Minibinder design notes: an acyl-CoA thioesterase from a Deltaproteobacteria bacterium

The target is an acyl-CoA thioesterase from a Deltaproteobacteria bacterium; the sequence shown may be one domain of it.

Target sequence: METSHRHERALPDEKLFHVHCDIEVRFRDLDALGHVNNAVYITYLEMARVRYMQRLGHAELDQTPGRVFPFLLLDVYCRYHSPVVLGEKVRVFIRCSRTGRSSFEFEYLVKNPADDRLVASGYSTQVHYDYTAGRTAPLPDWLRQRVAEIEGELAEEPA

Starting minibinder, 63 residues: SRAEELQDRLEELFEEIHELASKVFEAKREGDTEAFKKYAKELKETRAEFIEVLDEYEEAINQ

The two are predicted to dock like this:
Amino acid sequence: METSHRHERALPDEKLFHVHCDIEVRFRDLDALGHVNNAVYITYLEMARVRYMQRLGHAELDQTPGRVFPFLLLDVYCRYHSPVVLGEKVRVFIRCSRTGRSSFEFEYLVKNPADDRLVASGYSTQVHYDYTAGRTAPLPDWLRQRVAEIEGELAEEPA
Amino acid sequence: SRAEELQDRLEELFEEIHELASKVFEAKREGDTEAFKKYAKELKETRAEFIEVLDEYEEAINQ
């Protein structure tokens, strides 16, 4: 099966992003060729997810005794556009691009801010899991509200 | 370096978070209320530490 990034999804405009996480490349992030190991980018995306969740208002997540962080990662996709080497910084932009009934999607752009080079792009899907009920559940209203505050209004869900 | 040490700590905390989340899920599925409460508390504390370390990390790399 042929996978074409040209036909699957256009890259989002950087202007859509309001949250980012900055990362400095470590020596042990490098592969044998002196480039950042492709698998390490998955960790960079996870760091950005933490920043987004913080922007959503982790106090809402921490106020109830015994409450468990309710969002599970279902999948993550990362496409690598150009290599990054030791000493470079990368900026991982993250936004919520779509909300569904019980899930939401993040989009990512990873860029080198020094030269504006596109390093990687991707997306991930998270779901709301209700630990009291033991199943997935509709996204909480507070999440929808906070996402709308960050992103402006999203397109109606899901397409 | 300080940035490398902090990033190493962030990775350790991610591993702990992933393991604790798995334990919370298992405890709920098994109906083990005491384990659920224990791991839920530990998960919450570990996530809070992660954010603190992440703040230090970004400050260190932007100095």
């Amino acid at each position: 099966m042929e996978t074409s990034h040209r036909h699957e999804r256009a890259l989002p405009d950087e202007k859509l992003f309001h949250v980012h996480c900055d990362i400095e490349v470590r020596f042990r992030d490098l592969d044998a060729l002196g480039h950042v190991n492709n698998a390490v980018y998955i960790t960079y995306l996870e760091m950005a997810r933490v920043r987004y969740m913080q922007r959503l208002g982790h106090a809402e997540l921490d106020q109830t005794p015994g409450r468990v962080f309710p969002f599970l990662l279902l999948d993550v996709y990362c496409r690598y556009h150009s290599p990054v080497v030791l000493g470079e910084k990368v900026r991982v932009f993250i936004r919520c691009s779509r909300t569904g009934r019980s899930s939401f999607e993040f989009e990512y752009l990873v860029k080198n801010p020094a030269d504006d080079r596109l390093v990687a792009s991707g997306y991930s899907t998270q779901v709301h899991y209700d630990y009291t009920a033991g199943r997935t559940a509709p996204l909480p209203d507070w999440l929808r509200q906070r996402v709308a505050e960050i992103e402006g209004e999203l397109a109606e869900e899901p397409a | 370096s300080r940035a490398e040490e902090l990033q190493d700590r962030l990775e350790e905390l991610f591993e702990e978070i992933h393991e604790l989340a798995s334990k919370v899920f298992e405890a709920k599925r098994e109906g083990d209320t005491e384990a659920f409460k224990k791991y839920a508390k530990e998960l919450k504390e570990t996530r809070a530490e992660f954010i603190e370390v992440l703040d230090e990390y970004e400050e260190a790399i932007n100095q």

Every structure and every change in binding described here was computed by a model; none was measured in the laboratory.

The first design carried four substitutions in the starting minibinder, which served as the template: D to S at position 8, F to L at position 36, R to H at position 47 and I to V at position 61. It was expected to be a much weaker binder. In the template, D8 on helix 1 formed salt bridges with the target's R26 and R28. On helix 2, F36 lay against the target's V68 and Y131, R47 rested on F69, and I61 covered D22, I23 and E24 while its backbone hydrogen-bonded to K89. The model found no reliable placement for the new design, so its contacts cannot be read. Losing the negative charge at D8 probably hurt next to two arginines, but the four changes came together and none can be singled out. The template stayed as it was.

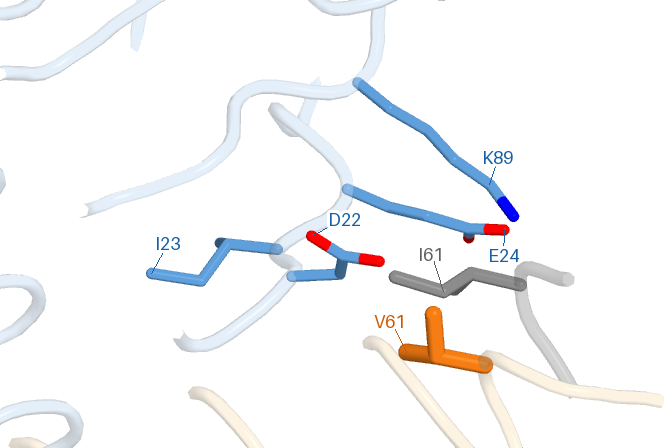
Close-up of the I to V substitution at position 61, with the old side chain gray, the new one orange and the target's D22, I23, E24 and K89 blue. Only one of the repeated predictions is pictured each time, with dashes for its possible hydrogen bonds; some don't hold up in repeat predictions, and the text doesn't count them.

The next design combined Q to E at position 7, F to L at position 50, E to N at position 58 and I to V at position 61. Again the prediction was a much weaker binder, and the template was kept. Before the change, Q7 sat against the target's R26 and F50 against V50, a residue on a target helix. E58, near the end of helix 2, touched C21, hydrogen-bonded to the backbone of D22 and paired with R51, although D22 also put a like charge close by. I61 made the contacts described above. With no dependable pose for the new design, what replaced them is unknown. N58 is uncharged and so could not keep the salt bridge to R51, a likely cost, but one that cannot be separated from the other three changes.

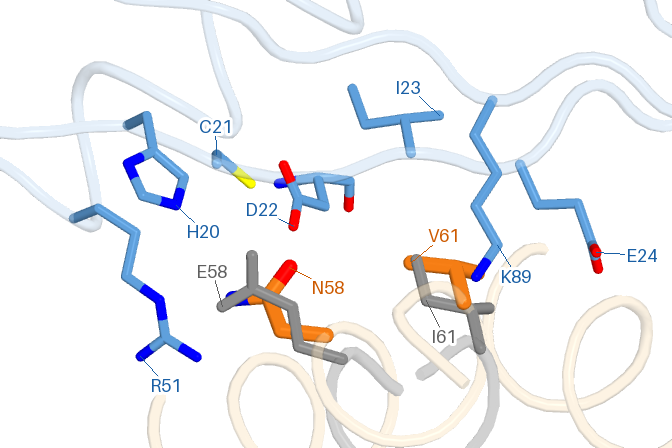
Close-up of the E to N substitution at position 58 and I to V at position 61, laid onto the earlier design's pose, with the target's H20, C21, D22, I23, E24, R51 and K89.

Four substitutions were made in the following design: D to S at position 8, F to V at position 25, R to H at position 47 and L to Y at position 54. It, too, was expected to be a much weaker binder, so the template did not change. D8 and R47 had the roles already described. F25, on helix 1, lay against the target's Y129, and L54, on helix 2, filled space beside V50 and R51. The modelled complex was too uncertain to show where V25 or Y54 would go. Tyrosine is larger and more polar than leucine, which may have suited the spot beside V50 poorly, but the result belongs to the whole set.

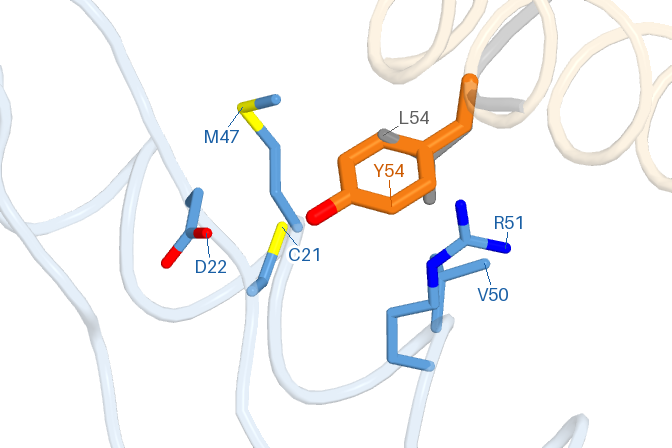
Close-up of the L to Y substitution at position 54, laid onto the earlier design's pose, with the target's C21, D22, M47, V50 and R51.

Helix 2 alone was altered in the design with K to E at position 44, I to V at position 51, Y to A at position 57 and E to P at position 58. This was predicted to bind much more weakly than the template, which was retained. K44 had reached the target's D62, including a hydrogen bond to its backbone. I51 made only light contact with V50 and Q54. Y57 lay over I23 and M47 and hydrogen-bonded to the backbone of E24, beside E58 and its contacts with C21, D22 and R51. The new pose could not be trusted. Proline disrupts helices, so P58 may have disturbed this end of helix 2, though the other changes could have contributed just as much.

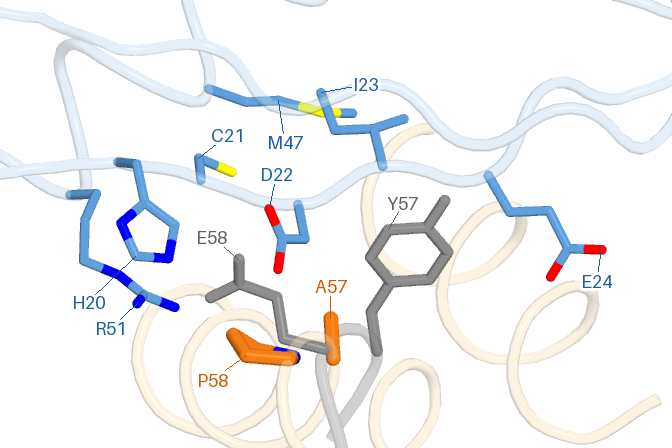
Close-up of the Y to A substitution at position 57 and E to P at position 58, with the target's H20, C21, D22, I23, E24, M47 and R51.

A single substitution, F to Y at position 36, gave a design expected to be a weaker binder than the template, which was carried on unchanged. F36 had rested on the target's V68 and Y131, two residues of neighboring loops. In the new model Y36 only grazed G66 and V68, and the contact with Y131 was gone. Tyrosine keeps the ring but adds a polar hydroxyl, which was probably a poor match for a site where the phenylalanine had met V68.

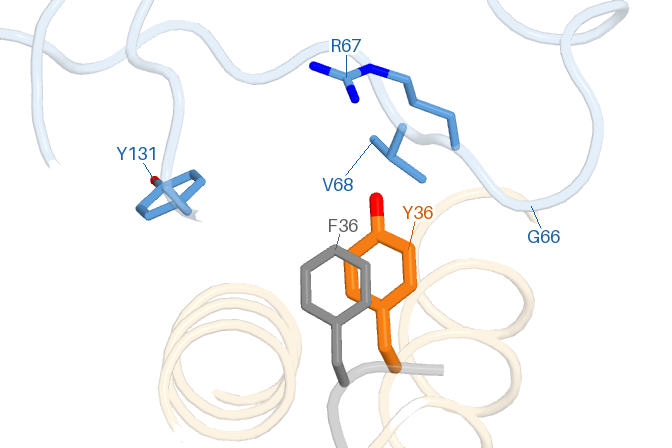
Close-up of the F to Y substitution at position 36, with the target's G66, R67, V68 and Y131.

With F to M at position 14, the design was expected to bind about as well as the template, and the template was not replaced. F14, on helix 1, had touched the target's T43, E46, M47 and V50, all on one helix, whereas M14 kept only E46. Elsewhere V24 lost Y131, F25 lost Y129 and K28 lost its hydrogen bond to the backbone of Y131, while I51 gained contact with Q54. So many losses might suggest a weaker binder, and the contacts do not explain why the prediction held steady.

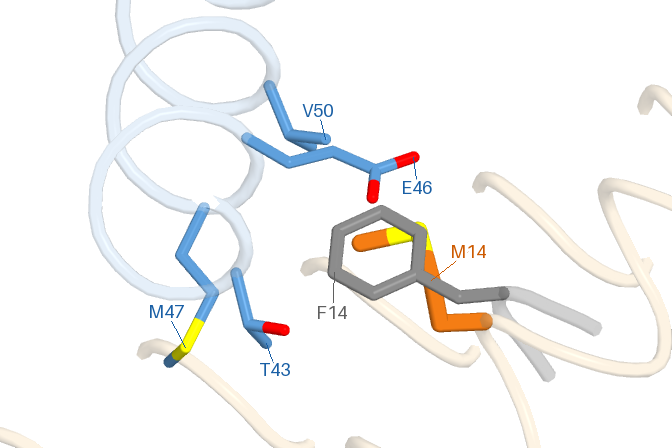
Close-up of the F to M substitution at position 14, with the target's T43, E46, M47 and V50.

The design with I to F at position 51 was expected to be a much weaker binder, leaving the template in place. I51 had touched the target's V50 and Q54 only lightly, so little direct contact was at stake. The model gave no reliable pose for F51. One possible reading is that the larger aromatic ring did not fit between helix 2 and the target.

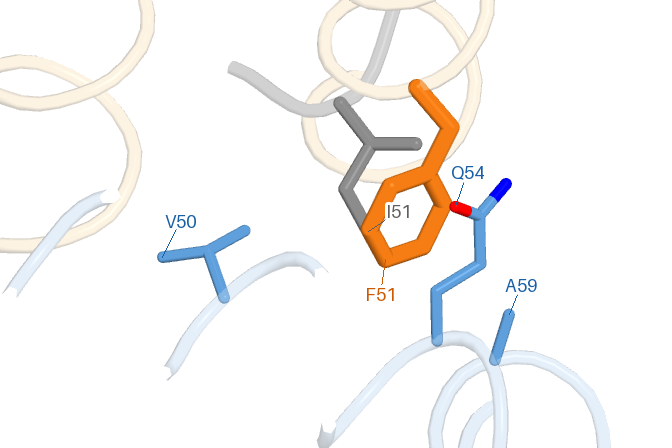
Close-up of the I to F substitution at position 51, with the target's V50, Q54 and A59.

D to Q at position 55 was tested alone. Much weaker binding was predicted, and the template remained the same. D55, on helix 2, had formed a salt bridge with the target's R51. Glutamine is similarly polar but carries no charge, so it could not keep that pairing, and this loss is the likeliest reason for the drop. The pose itself was too uncertain to show what Q55 did instead.

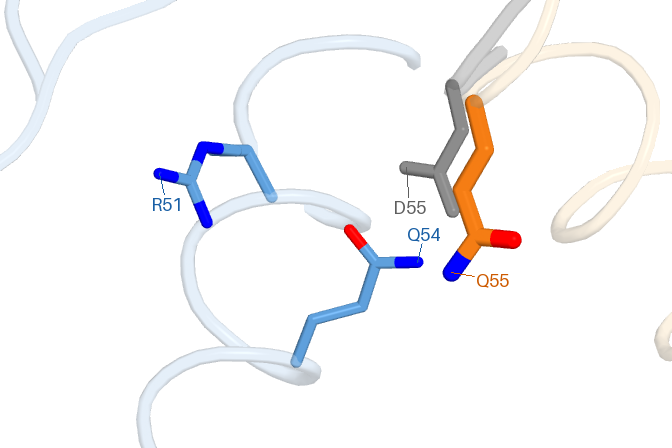
Close-up of the D to Q substitution at position 55, with the target's R51 and Q54.

Another lone substitution, R to Q at position 47, was expected to make a weaker binder, and the template was kept. R47 had lain against the target's F69, and Q47 still did. The visible changes were at a distance: F14 lost contact with T43, M47 and V50. The methionine at position 14 had given up those same contacts without a predicted penalty, so they do not account for this result, and its cause remains open.

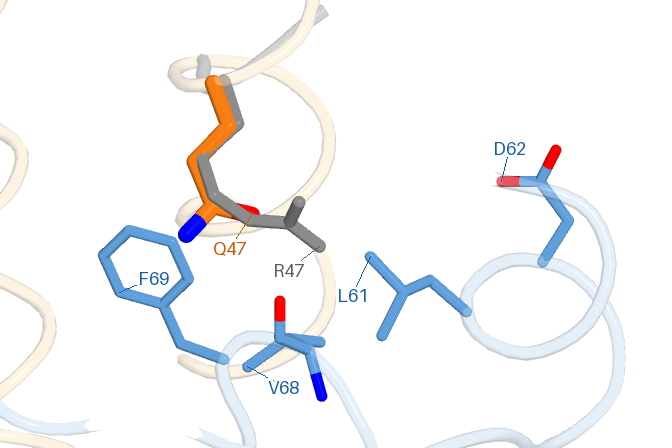
Close-up of the R to Q substitution at position 47, with the target's L61, D62, V68 and F69.

Next came F to K at position 50, I to L at position 51, Y to R at position 57 and E to D at position 58, all on helix 2. The design was expected to be a much weaker binder, and the template stood. F50 had rested on the target's V50, while Y57 had covered I23 and M47 and hydrogen-bonded to the backbone of E24. No trustworthy pose emerged for the replacements. Putting a positive charge at position 50, where a phenylalanine had met a valine, was probably unfavorable, but its share cannot be separated from the rest.

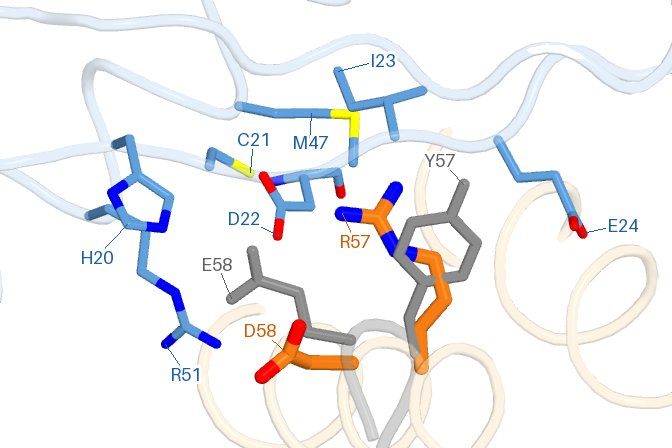
Close-up of the Y to R substitution at position 57 and E to D at position 58, laid onto the earlier design's pose, with the target's H20, C21, D22, I23, E24, M47 and R51.

The next design joined E to D at position 4, A to Q at position 21, K to Q at position 28 and K to G at position 44. It was expected to be a stronger binder and became the new template. K28, on helix 1, had touched the target's Y131 and T132 and hydrogen-bonded to both their backbones; Q28 kept the hydrogen bond to Y131's backbone and moved against G134. D4 made slight contact with R26, much as E4 had. Position 21 had no steady contact before or after, and G44 gave up K44's contact with D62. The interface did not visibly grow, so the contacts do not explain the gain, nor do they show which substitution earned it.

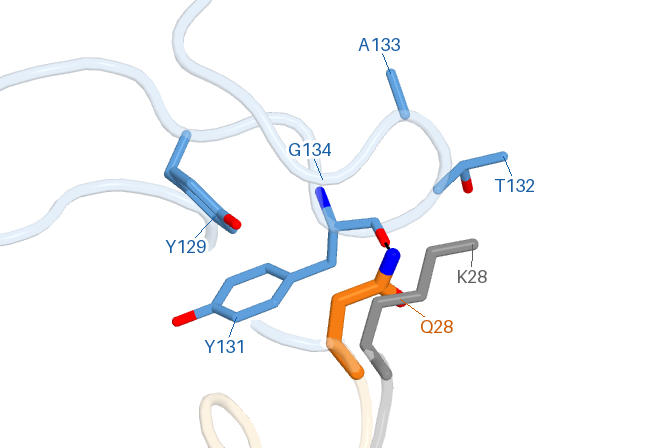
Close-up of the K to Q substitution at position 28, with the target's Y129, Y131, T132, A133 and G134.

On this new template, F to W at position 14, Q to E at position 28, F to Y at position 50 and I to L at position 61 were combined. The result was expected to be a much weaker binder, so the new template was kept. Here the pose was readable. W14 touched only the target's E46, where F14 had also reached T43, M47 and V50. E28 lay near Y129 and G134 but lost the hydrogen bond to Y131's backbone. L61 kept E24 alone, without D22, I23 or the backbone hydrogen bond to K89. Y50, by contrast, touched both E46 and V50. The losses at 28 and 61 are plausible causes, though they cannot be weighed separately.

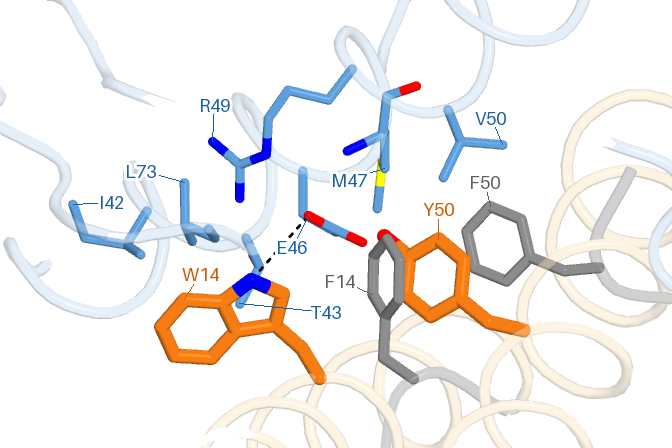
Close-up of the F to W substitution at position 14 and F to Y at position 50, with the target's I42, T43, E46, M47, R49, V50 and L73.

V to G at position 24 was predicted to weaken binding greatly, and the template did not change. V24, on helix 1, had lain against the target's V68 and Y131, and G24 had no steady contact with the target. The binder's K41 did come to rest on G66, evidently without making up the difference. Removing a hydrophobic side chain from this site is the probable cause.

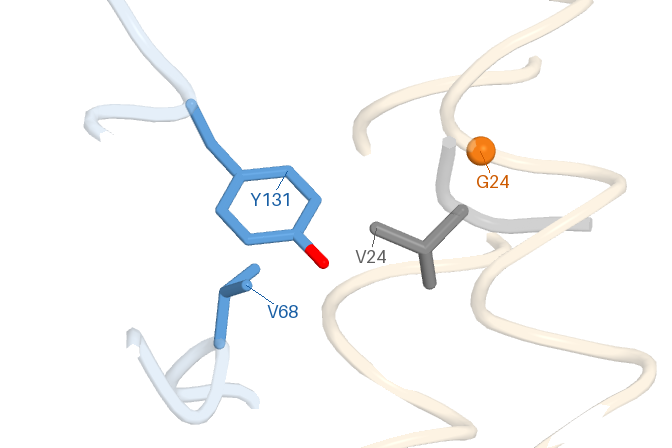
Close-up of the V to G substitution at position 24, with the target's V68 and Y131.

For Q to R at position 7, the prediction was binding about equal to the template's, and the template was retained. Q7 had rested on the target's R26. R7 still touched R26, now with two positive charges close together, but also formed a salt bridge with D29. Repulsion from one and attraction to the other may roughly have canceled.

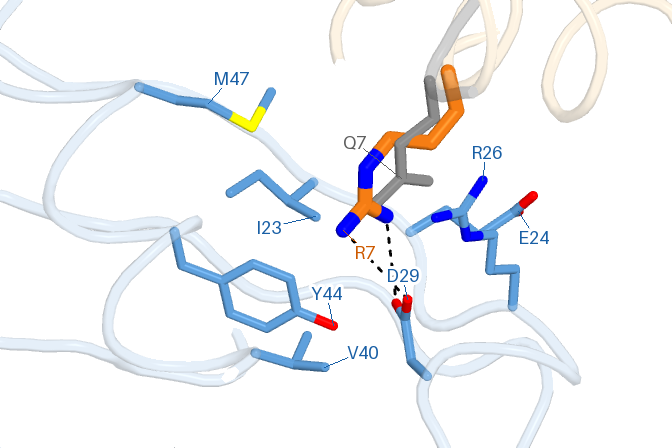
Close-up of the Q to R substitution at position 7, with the target's I23, E24, R26, D29, V40, Y44 and M47.

A to L at position 40 gave a design expected to be a stronger binder, and it became the template. A40, on helix 2, had touched the target's V68; L40 reached both V68 and Y131. Q28 also gained a hydrogen bond to Y129, and N62 one to K89. The larger hydrophobic side chain probably covered this part of the target better.

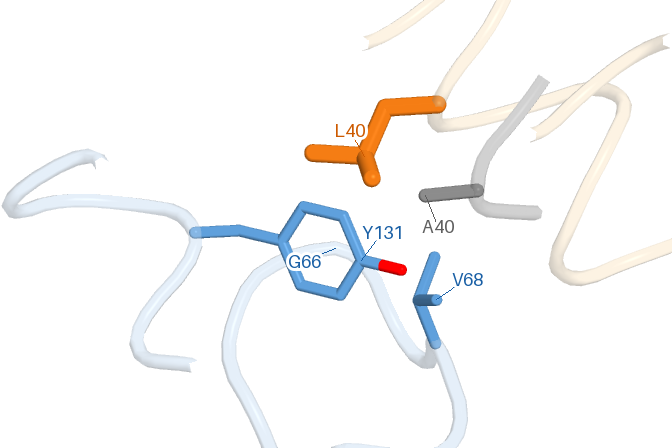
Close-up of the A to L substitution at position 40, with the target's G66, V68 and Y131.

With Q to H at position 28, the design was expected to be a much weaker binder than the template carrying L40, which was therefore kept. Q28 had hydrogen-bonded to the target's Y129 and to the backbone of Y131. H28 made neither bond and just brushed G134, and D4 lost its backbone hydrogen bond to R26. The missing hydrogen bonds at position 28 are the likely reason.

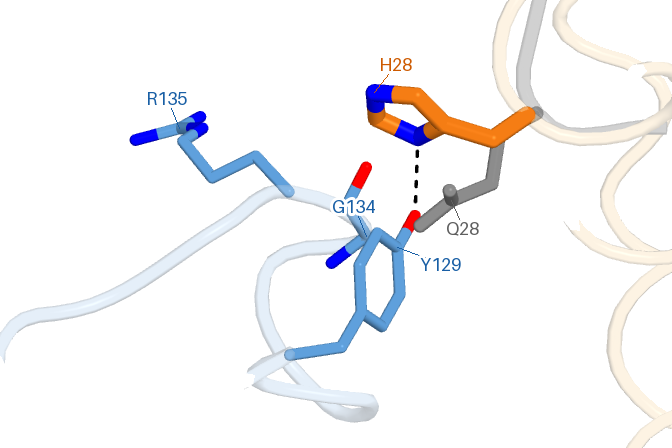
Close-up of the Q to H substitution at position 28, with the old binder laid onto the new pose and the target's Y129, G134 and R135.

Then F to I at position 25 was made in the same template. The design was expected to be a stronger binder and replaced it. F25 had touched the target's L72 and Y129; I25 touched Y129 and Y131. Q21 took up contact with L72, L43 reached Y131, and Q28 exchanged its hydrogen bonds to Y129 and the backbone of Y131 for one to the backbone of T132. The smaller, still hydrophobic side chain may have let its neighbors settle closer to the target.

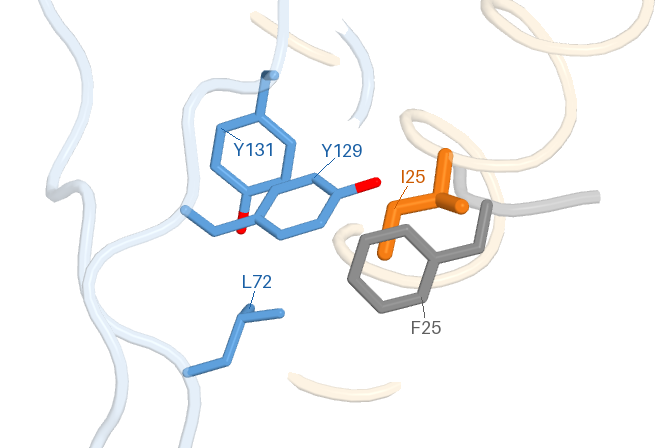
Close-up of the F to I substitution at position 25, with the target's L72, Y129 and Y131.

That design was the best overall, expected to be a much stronger binder than the starting minibinder. It carries D4, Q21, I25, Q28, L40 and G44.

Final design: SRADELQDRLEELFEEIHELQSKVIEAQREGDTEAFKKYLKELGETRAEFIEVLDEYEEAINQ

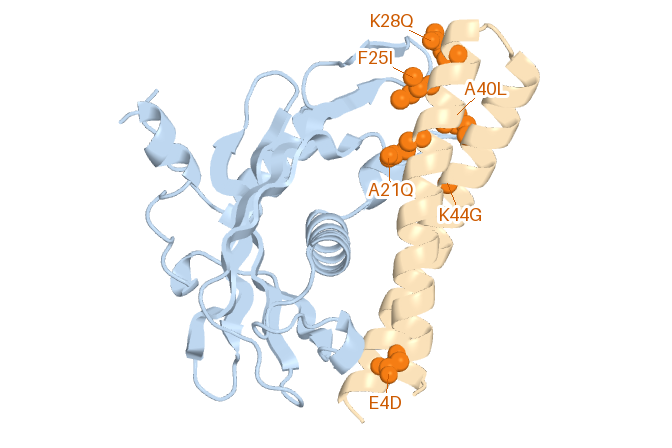
The whole final complex, with the target pale blue, the binder pale orange and the side chains that differ from the start as orange spheres.

What the predictions favor for this target is a hydrophobic patch framed by well-placed charges. Around the target's V68, Y129 and Y131, they favor hydrophobic side chains from both helices: V24 and I25 on helix 1, F36 and L40 on helix 2. Glycine at 24 and tyrosine at 36 each looked harmful when tested alone, while leucine at 40 and isoleucine at 25 each helped. Valine at 25 appeared only in a failed combination, so it remains unjudged.

Beside this patch, position 28 seems to need a side chain that can hydrogen-bond to the target's loop backbone. Glutamine appeared in every improved design, histidine alone was costly, and glutamate failed only in company.

Along the target's helix containing M47, V50 and R51, the predictions favor keeping F50, I51 and L54, and D55 opposite R51. Removing the charge at 55 or placing phenylalanine at 51 was costly by itself. Changes at 50 and 54 were tested only in groups, so the case for those residues is weaker. Position 14 is more tolerant, since methionine did about as well as phenylalanine.

At the far end of helix 2, Y57, E58 and I61 meet the strand from C21 to E24, and E58 also pairs with R51. Every combination that altered any of them was predicted to be much weaker, which argues for caution but not for blaming one residue. The same holds for D8, which faces R26 and R28. Position 7 accepts glutamine or arginine, and R47 is better kept than changed to glutamine, for reasons the contacts leave unclear.

The predictions advise against losing an acid that faces a target arginine, putting a polar group or a bare glycine into the patch around V68 and Y131, and enlarging I51 to phenylalanine.